# Sequence changes in an antibody Fv against mannose-6-phosphate isomerase

The target is mannose-6-phosphate isomerase, a cupin-superfamily protein from Thiohalomonas denitrificans.

Target sequence: MRTYTIMPENGFHVLGKSDRSEAATMVLEAGETTGGADNRHSGSDQWLYVLQGSGEATVGDASVGLTPGMLLLIEAGETHQVSASPDGPLQTLNFYAPPAY

Starting antibody Fv, with each chain numbered sequentially from its first residue: VH: EVQLQESGPSLVKPSQTLSLTCSVTGDSISRYSWSWIRKFPGNKLEYMGYISVLGWTLYHPSLKSRISITRDTSKNQYYLQLNSVTTEDTATYYCARNRLYYWGQGTSVTVSS VL: DIVLTQSPATLSVTPGDSVSLSCRASQSVSSSLHWYQQKSHESPRLLIKYASELASGIPSRFSGSGSGTDFTLSINSVETEDFGMYFCQQDYGSLRTFGGGTKLEIK

Structure prediction before any mutation:
Amino acid sequence: MRTYTIMPENGFHVLGKSDRSEAATMVLEAGETTGGADNRHSGSDQWLYVLQGSGEATVGDASVGLTPGMLLLIEAGETHQVSASPDGPLQTLNFYAPPAY
Amino acid sequence: EVQLQESGPSLVKPSQTLSLTCSVTGDSISRYSWSWIRKFPGNKLEYMGYISVLGWTLYHPSLKSRISITRDTSKNQYYLQLNSVTTEDTATYYCARNRLYYWGQGTSVTVSS
Amino acid sequence: DIVLTQSPATLSVTPGDSVSLSCRASQSVSSSLHWYQQKSHESPRLLIKYASELASGIPSRFSGSGSGTDFTLSINSVETEDFGMYFCQQDYGSLRTFGGGTKLEIK
């Protein structure tokens, strides 16, 4: 059994993983957007849970507003981009199945 | 198939407000974020800003004091308002959907006395 | 703000030639770099997304490569319909920006 205290800080931070899953936090500063090498996970589903703040996720061509308490599934191979609103940071808890990092 | 169409005046006098409409068919505007882009004489493109799914806006810093992007989901339209225009605002204006994969045809706007 | 610098500004070629267009970013944009074609009196058309992914309906003679700060659009055996403007665009930063463009014209 392993336990983790979630203390979100700017950027992407792996909390822990097993052979079958991985947990991480991601904090985007106000107006910041994810991109680049993380635009898809060809072999892993990503569950994204909004801890605090608001933002927008674009998966393929579809968009959804992100607010605290939302849980988003991004399936393996789907392109995605996540943006924090200009009003403040977006804090998320993410799970990958299988591990992506 | 999603289609975007810009409409508005082709001529605006200096110091006036430029107001443009983007009419969208084939999708609900509430499901996406929406952008305005302009192309100046000389083929330079400028990303002006967008309105998000939740309704917040993000603007190019050089325009922030005089730009407004709004939407009306019941009409499936979103709008550009640019205040205090000068001849430097003469351009072709485009509306586009998120990630800029779908563009309108563009509307030419001249700012002249 | 992320500045994209395209070179050359103009490229004069004969149909059948193969060409490469450069886009350099002032800071890393990872692979969040996209290429557009714009012909006279038309809207921009997406060619390449995420540096190297061919957009739907785009001929395979177009290809893209690069990551970080240096990106290339390649056209293998230019056709007469390919002449026009080419722009790179990044969406890694908080605001999207465009390169200054490369004009591909007939020699």

All structures and binding effects described here are computed estimates, and none has been tested by experiment.

1. The first round makes four heavy-chain changes to the starting design: arginine in place of Tyr32, arginine in place of Ser33, asparagine in place of Trp56 and tyrosine in place of Asn98. Together they are predicted to be strongly deleterious, and the starting design remains the running best. In that design, heavy-chain Tyr32 lies against target Asp61 and Ala62, Ser33 hydrogen-bonds to Glu56, Trp56 covers Gly55, Glu56, Ser85 and Pro86, and Asn98 hydrogen-bonds to Thr58 and Ser63. The variant has no reliably modeled pose, so its new contacts cannot be read. Replacing the broad aromatic Trp56 with small, polar asparagine probably costs contact area, but the four effects cannot be separated.

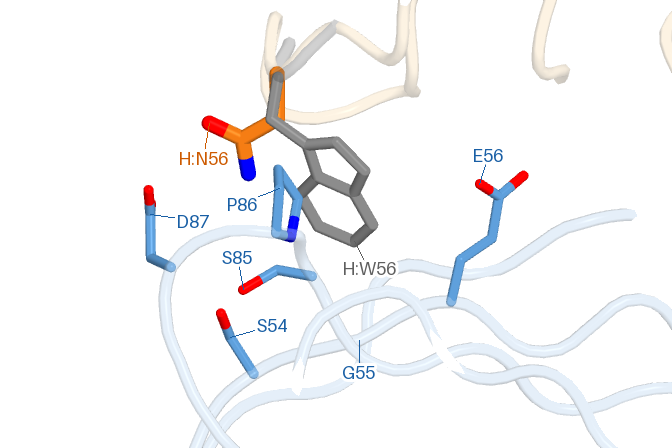
Close-up of asparagine in place of heavy-chain Trp56, laid onto the earlier design's pose, with target residues Gly55, Glu56, Ser85 and Pro86 among those drawn; the old side chain is gray, the new one orange and the target blue. Only one of the repeated predictions is pictured each time, with dashes for its possible hydrogen bonds; the text counts only contacts that most of the models share.

2. Tyrosine in place of heavy-chain Ser33, in the first CDR, is the only change in this round. It is predicted to be strongly damaging, and the running best is unchanged. Ser33 is small and hydrogen-bonds to target Glu56; the tyrosine variant again lacks a dependable pose. A plausible reason is that a bulky, uncharged ring is a poor substitute for a small polar group beside this acidic residue.

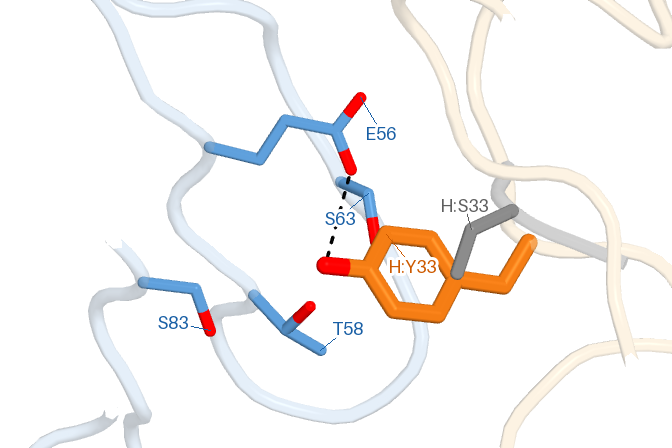
Close-up of tyrosine in place of heavy-chain Ser33, with target residues Glu56, Thr58, Ser63 and Ser83.

3. Next, proline replaces heavy-chain Tyr32 on its own. The change is predicted to be strongly deleterious and is not kept. Tyr32 rests on target Asp61 and Ala62, whereas no trustworthy placement is obtained for the proline. Proline removes the aromatic ring and also stiffens the CDR backbone, and either effect could contribute.

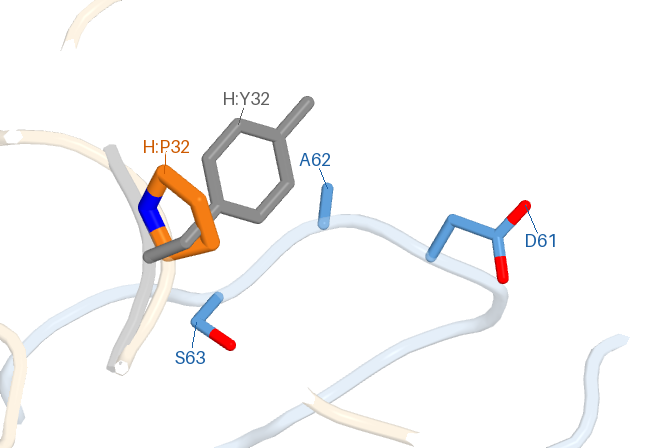
Close-up of proline in place of heavy-chain Tyr32, with target residues Asp61, Ala62 and Ser63.

4. This round combines phenylalanine in place of heavy-chain Tyr50, alanine in place of heavy-chain Ser52, leucine in place of light-chain Ser31 and glutamate in place of light-chain Asp91. The set is predicted to be beneficial and becomes the running best. The two heavy-chain positions make only slight contact with target Glu56 before and after. On the light chain, Leu31 now touches Asp38 and forms a backbone hydrogen bond to it, where Ser31 had no steady contact. Glu91 keeps the backbone hydrogen bond to Gln81 that Asp91 made and adds a backbone pairing with Ala37. Some heavy-chain contacts disappear, including the Asn98 hydrogen bond to Ser63. The gain may reflect closer light-chain contact with the target's 36–38 loop, though no single change can be credited.

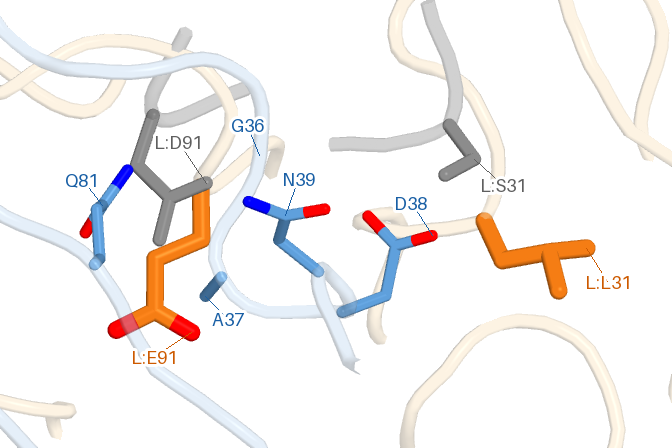
Close-up of glutamate in place of light-chain Asp91 and leucine in place of light-chain Ser31, with target residues Gly36, Ala37, Asp38, Asn39 and Gln81.

5. Asparagine in place of light-chain Ser94, in the third CDR, is predicted to be neutral, so the running best stands. Ser94 only grazes target Gly31, Thr33 and Ser83, while the Asn94 side chain hydrogen-bonds to the backbone of Gly31. Elsewhere, light-chain Tyr92 gains a backbone hydrogen bond with Gly36 as Glu91 loses its own to Gln81. These exchanges may roughly cancel.

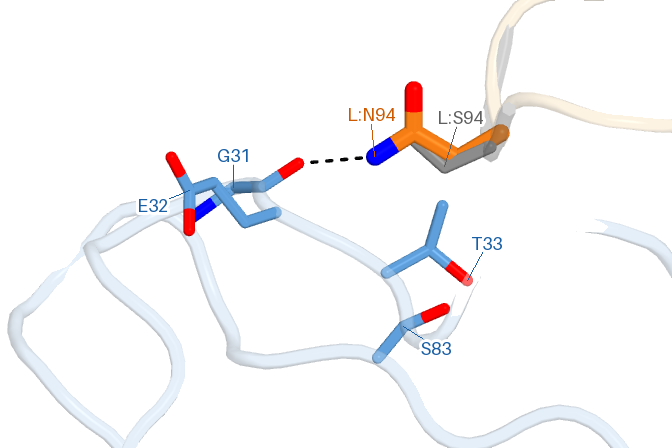
Close-up of asparagine in place of light-chain Ser94, with target residues Gly31, Glu32, Thr33 and Ser83.

6. Four changes follow: tyrosine in place of heavy-chain Phe50, alanine in place of heavy-chain Arg99, threonine in place of light-chain Leu31 and asparagine in place of light-chain Gly93. As a group they are predicted to be strongly damaging, and none is carried forward. Arg99 forms a salt bridge with target Asp61, hydrogen-bonds to the backbone of Gly60 and touches Thr58; Ala99 has no steady contact. Thr31 also gives up the contact and backbone hydrogen bond that Leu31 makes with Asp38. Losing a positive charge opposite Asp61 is a likely contributor, but the round does not isolate it.

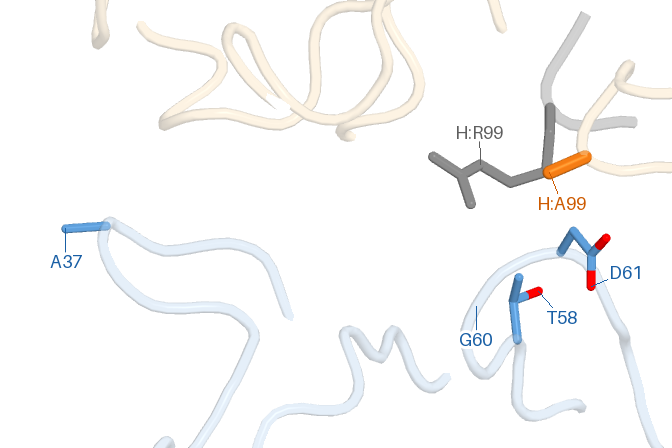
Close-up of alanine in place of heavy-chain Arg99, with target residues Ala37, Thr58, Gly60 and Asp61.

7. Arginine in place of heavy-chain Ser33 is paired here with glycine in place of heavy-chain Leu58. The pair is predicted to be tolerated, with no clear gain or loss, and the running best is retained. Arg33 exchanges the serine's hydrogen bond to target Glu56 for a salt bridge, while Gly58 loses the leucine's contact with Pro86. The new charge pairing may offset the lost hydrophobic contact, although the two effects are not measured apart.

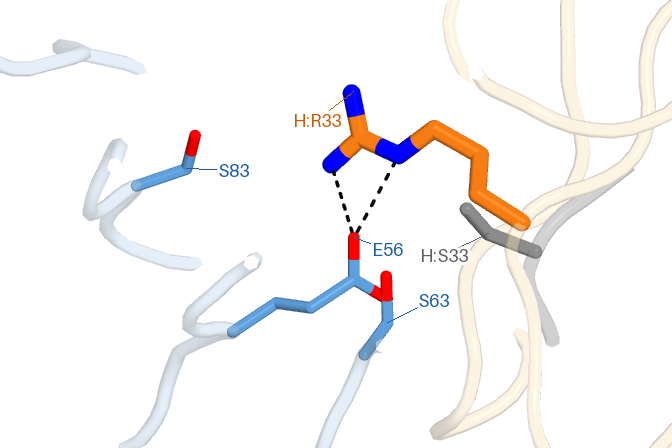
Close-up of arginine in place of heavy-chain Ser33, with target residues Glu56, Ser63 and Ser83.

8. Two neighbors in the first heavy-chain CDR change together: serine in place of Arg31 and threonine in place of Tyr32. The pair is predicted to be advantageous and forms the new running best. Before the changes, Arg31 makes slight contact with target Ser63, and Tyr32 with Asp61 and Ala62; afterward both smaller residues only brush Ser63. Heavy-chain Asn98 regains a hydrogen bond to Ser63, but Ser33 loses its hydrogen bond to Glu56. With one bond gained and one lost, the contacts do not account for the improvement.

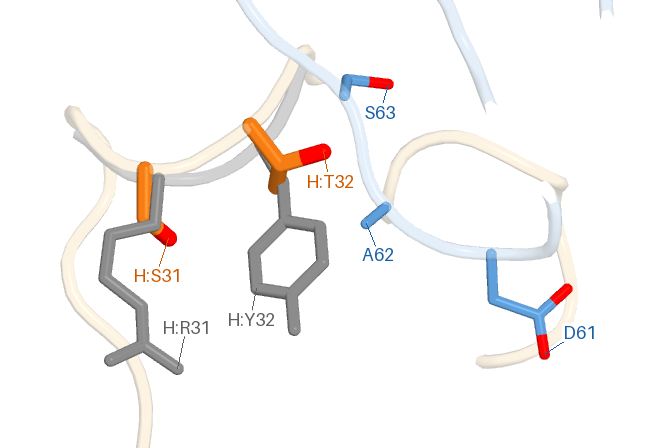
Close-up of threonine in place of heavy-chain Tyr32 and serine in place of heavy-chain Arg31, with target residues Asp61, Ala62 and Ser63.

9. Valine in place of heavy-chain Leu58 and serine in place of heavy-chain Asn98 are tried as a pair. They are predicted to be strongly deleterious, and the running best does not move. Ser98 preserves the hydrogen bond to target Ser63, while Val58 loses the leucine's slight contact with Gly31 and Pro86. Those differences look too small to explain so large a drop.

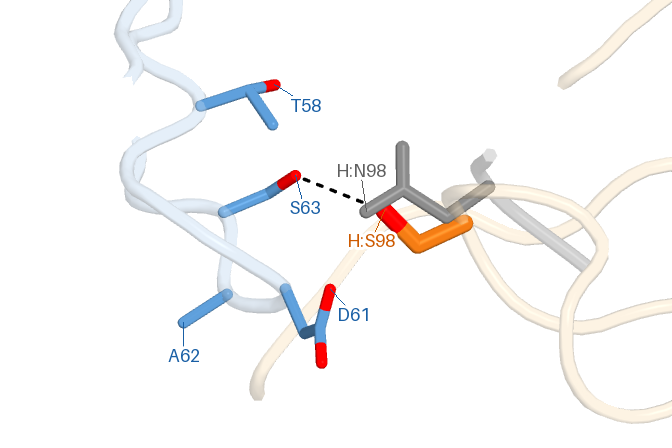
Close-up of serine in place of heavy-chain Asn98, with target residues Thr58, Asp61, Ala62 and Ser63.

10. Serine in place of heavy-chain Thr57, in the second CDR, is a single change that removes one methyl group. It is predicted to be beneficial and is carried forward as the running best. Residue 57 stays at the margin of target Pro86 in both versions. Nearby, heavy-chain Leu58 settles against Gly31, while light-chain Tyr50 loses its contact with Thr79 and its hydrogen bond there. The contacts give no clear reason for the gain.

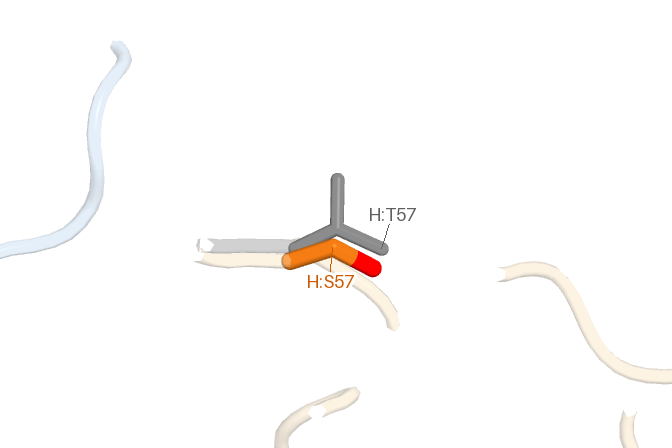
Close-up of serine in place of heavy-chain Thr57, with no target residue close enough to be drawn.

11. Proline in place of heavy-chain Val53, again in the second CDR, is predicted to be strongly damaging and is dropped. Val53 touches target Ser63 and makes a backbone hydrogen bond to Glu56. Pro53 reaches Glu56, Val64 and Gly65, but the backbone bond is gone. Proline's restricted backbone may therefore matter more than the added surface contact.

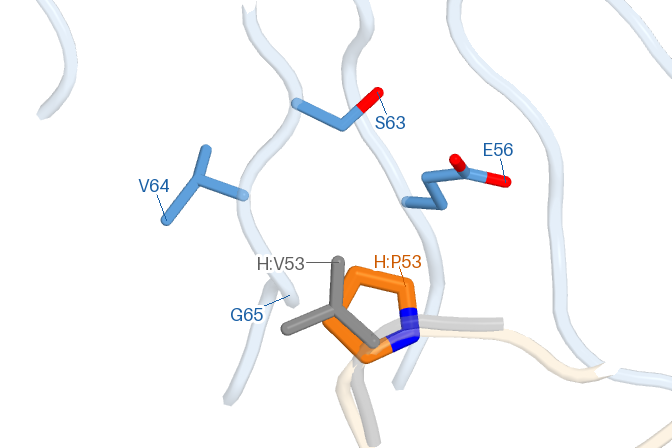
Close-up of proline in place of heavy-chain Val53, with target residues Glu56, Ser63, Val64 and Gly65.

12. Four light-chain changes come together: lysine in place of Leu31, arginine in place of Ser32, threonine in place of Tyr92 and leucine in place of Gly93. They are predicted to be strongly deleterious, leaving the running best as it was. Lys31 loses the leucine's hold on target Asp38, and Arg32 gives up the serine's hydrogen bonds around Ala37 and Asp38 for contacts with Asn39, His80 and Gln81. Thr92 no longer covers Gly35 and Gly36, and Leu93 loses backbone hydrogen bonds to Gly35 and Gln81. The broad loss of contact with the 35–38 loop fits the outcome, without singling out a change.

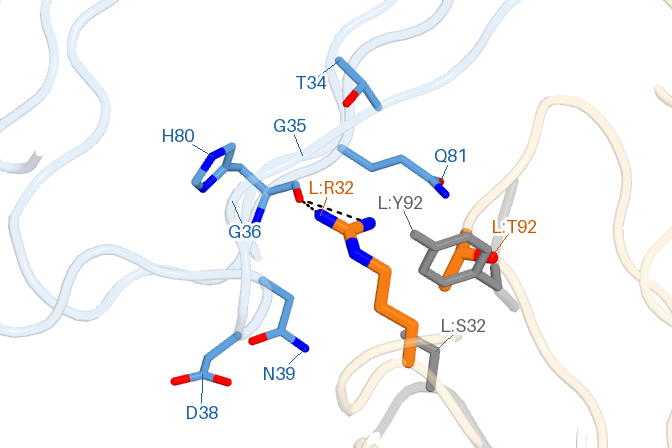
Close-up of arginine in place of light-chain Ser32 and threonine in place of light-chain Tyr92, with target residues Gly35, Gly36, Asp38, Asn39, His80 and Gln81 among those drawn.

13. Arginine in place of light-chain Ser94 is predicted to be neutral, and the running best is kept. Both residues touch target Thr33, and the arginine adds a salt bridge with Glu56. The cost of holding a long, flexible side chain in place may absorb the benefit of that pairing.

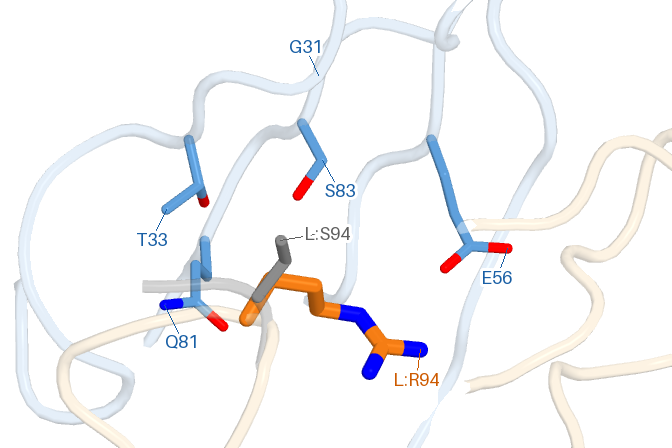
Close-up of arginine in place of light-chain Ser94, with target residues Gly31, Thr33, Glu56, Gln81 and Ser83.

14. This round places arginine at heavy-chain Ala52 and phenylalanine at light-chain Leu31, Tyr50 and Tyr92. The combination is predicted to be strongly damaging and is set aside. All three phenylalanines keep the principal contacts of the residues they replace: position 31 with target Asp38, position 50 with Ala37 and Asp38, and position 92 with Gly35 and Gly36. Arg52 gains a salt bridge with Glu56 and a hydrogen bond to Ser83, while Asn98 loses its bond to Ser63. The contacts do not explain the size of the loss, nor which change causes it.

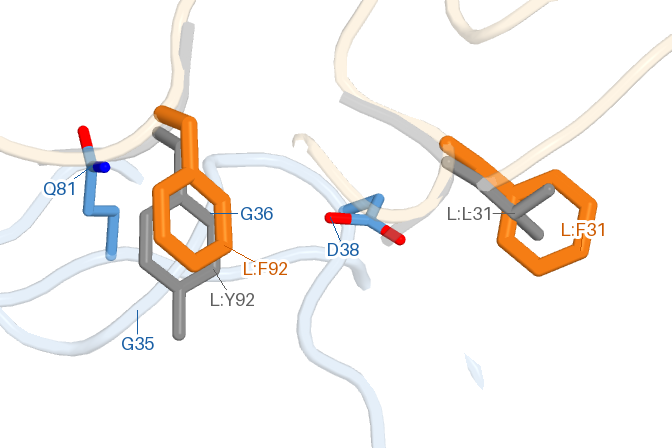
Close-up of phenylalanine in place of light-chain Tyr92 and Leu31, with target residues Gly35, Gly36, Asp38 and Gln81.

15. Arginine in place of heavy-chain Ala52 is now tested alone. It is predicted to be strongly deleterious by itself, so the running best persists. Ala52 hardly meets target Glu56, whereas Arg52 forms a salt bridge with it and hydrogen-bonds to Ser83. At the same time, heavy-chain Arg99 loses its salt bridge with Asp61 and Leu58 leaves Gly31. One inference is that a large charged side chain at this position disturbs neighboring contacts more than it helps.

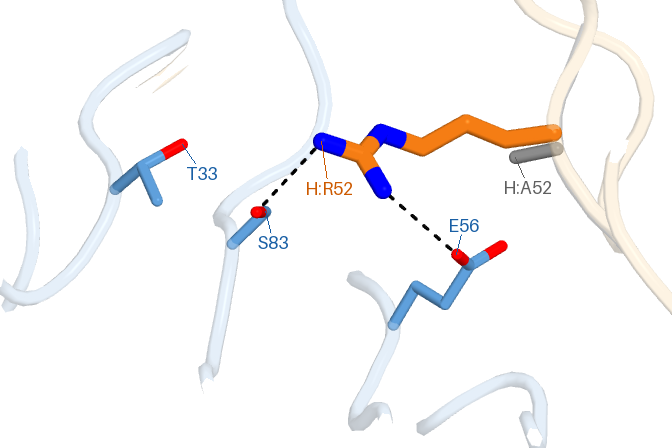
Close-up of arginine in place of heavy-chain Ala52, with target residues Thr33, Glu56 and Ser83.

16. Four changes are combined: tyrosine in place of heavy-chain Arg99, threonine in place of light-chain Ser30, tryptophan in place of light-chain Glu91 and alanine in place of light-chain Gly93. The set is predicted to be strongly damaging and is not adopted. Tyr99 only skims target Asp61, losing the salt bridge and the hydrogen bond to the Gly60 backbone. Thr30 exchanges a hydrogen bond to Asp38 for surface contact, Trp91 loses the backbone pairing with Ala37, and Ala93 loses its backbone bonds to Gly35 and Gln81. Tyrosine cannot replace arginine's positive charge, which may be part of the cause.

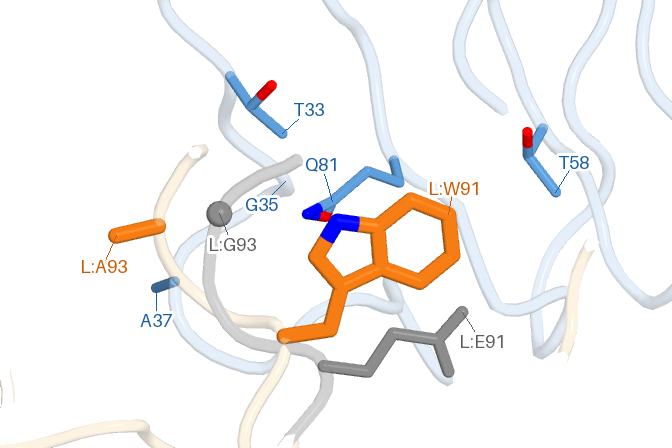
Close-up of tryptophan in place of light-chain Glu91 and alanine in place of light-chain Gly93, with target residues Thr33, Gly35, Ala37, Thr58 and Gln81.

17. Proline in place of heavy-chain Ser33 is joined by tyrosine in place of heavy-chain Leu54. The pair is predicted to be strongly deleterious and is rejected. Pro33 now touches target Ser63, and Tyr54 extends from Gly65 to Leu66 and Thr67. More contact does not bring a better prediction here; proline's rigidity is one possible reason, but the two changes are not separated.

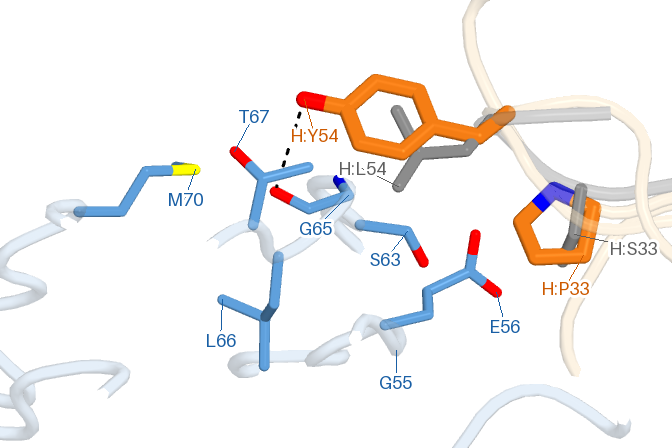
Close-up of tyrosine in place of heavy-chain Leu54 and proline in place of heavy-chain Ser33, with target residues Glu56, Ser63, Gly65, Leu66 and Thr67 among those drawn.

The overall best is the design from round 10, predicted to be far better than the start. It carries Ser31, Thr32, Phe50, Ala52 and Ser57 on the heavy chain, and Leu31 and Glu91 on the light chain.

Final sequence: VH: EVQLQESGPSLVKPSQTLSLTCSVTGDSISSTSWSWIRKFPGNKLEYMGFIAVLGWSLYHPSLKSRISITRDTSKNQYYLQLNSVTTEDTATYYCARNRLYYWGQGTSVTVSS VL: DIVLTQSPATLSVTPGDSVSLSCRASQSVSLSLHWYQQKSHESPRLLIKYASELASGIPSRFSGSGSGTDFTLSINSVETEDFGMYFCQQEYGSLRTFGGGTKLEIK

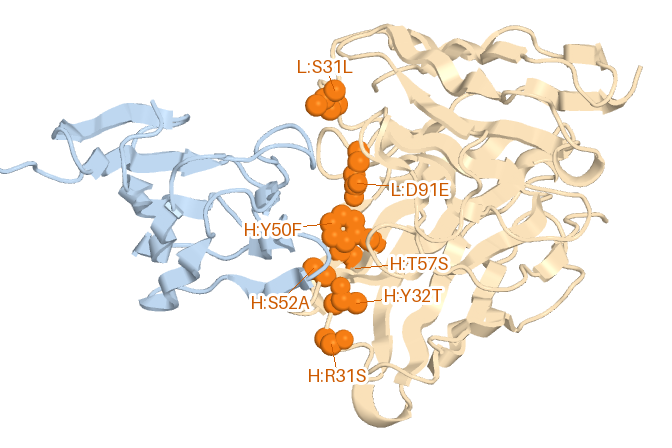
The whole final complex, with the target pale blue, the binder pale orange and the side chains that differ from the start shown as orange spheres.

**What this target wants from a binder**

The predictions favor a light chain that follows the target's 35–38 loop closely. In the best design, Leu31 and Ser32 engage Asp38, Tyr50 and Tyr92 lie over the loop, and Glu91 and Gly93 add backbone hydrogen bonds. Every replacement tried at Gly93 falls in a failing group, so glycine is the cautious choice, though its own effect is never isolated. Light-chain residue 94 is more permissive: serine, asparagine and arginine are predicted to perform alike.

On the heavy chain, the predictions favor a positive charge at position 99, opposite Asp61. Both rounds that remove Arg99 fail badly, but each also contains other changes. Trp56 provides a broad aromatic surface over Gly55, Glu56, Ser85 and Pro86, and its one replacement fails within a group. Asn98 is likewise best kept, with the same doubt. Position 52 calls for a small residue, since arginine is damaging there by itself, and serine is preferred to threonine at position 57.

Proline is best avoided at heavy-chain positions 32 and 53, where it fails alone, and is suspect at 33, where it fails alongside another change. Tyrosine at 33 also fails alone, while arginine there is tolerated together with glycine at 58. Finally, an added salt bridge to Glu56 is no guarantee of improvement: it accompanies a neutral result from light-chain position 94 and a strongly deleterious one from heavy-chain position 52.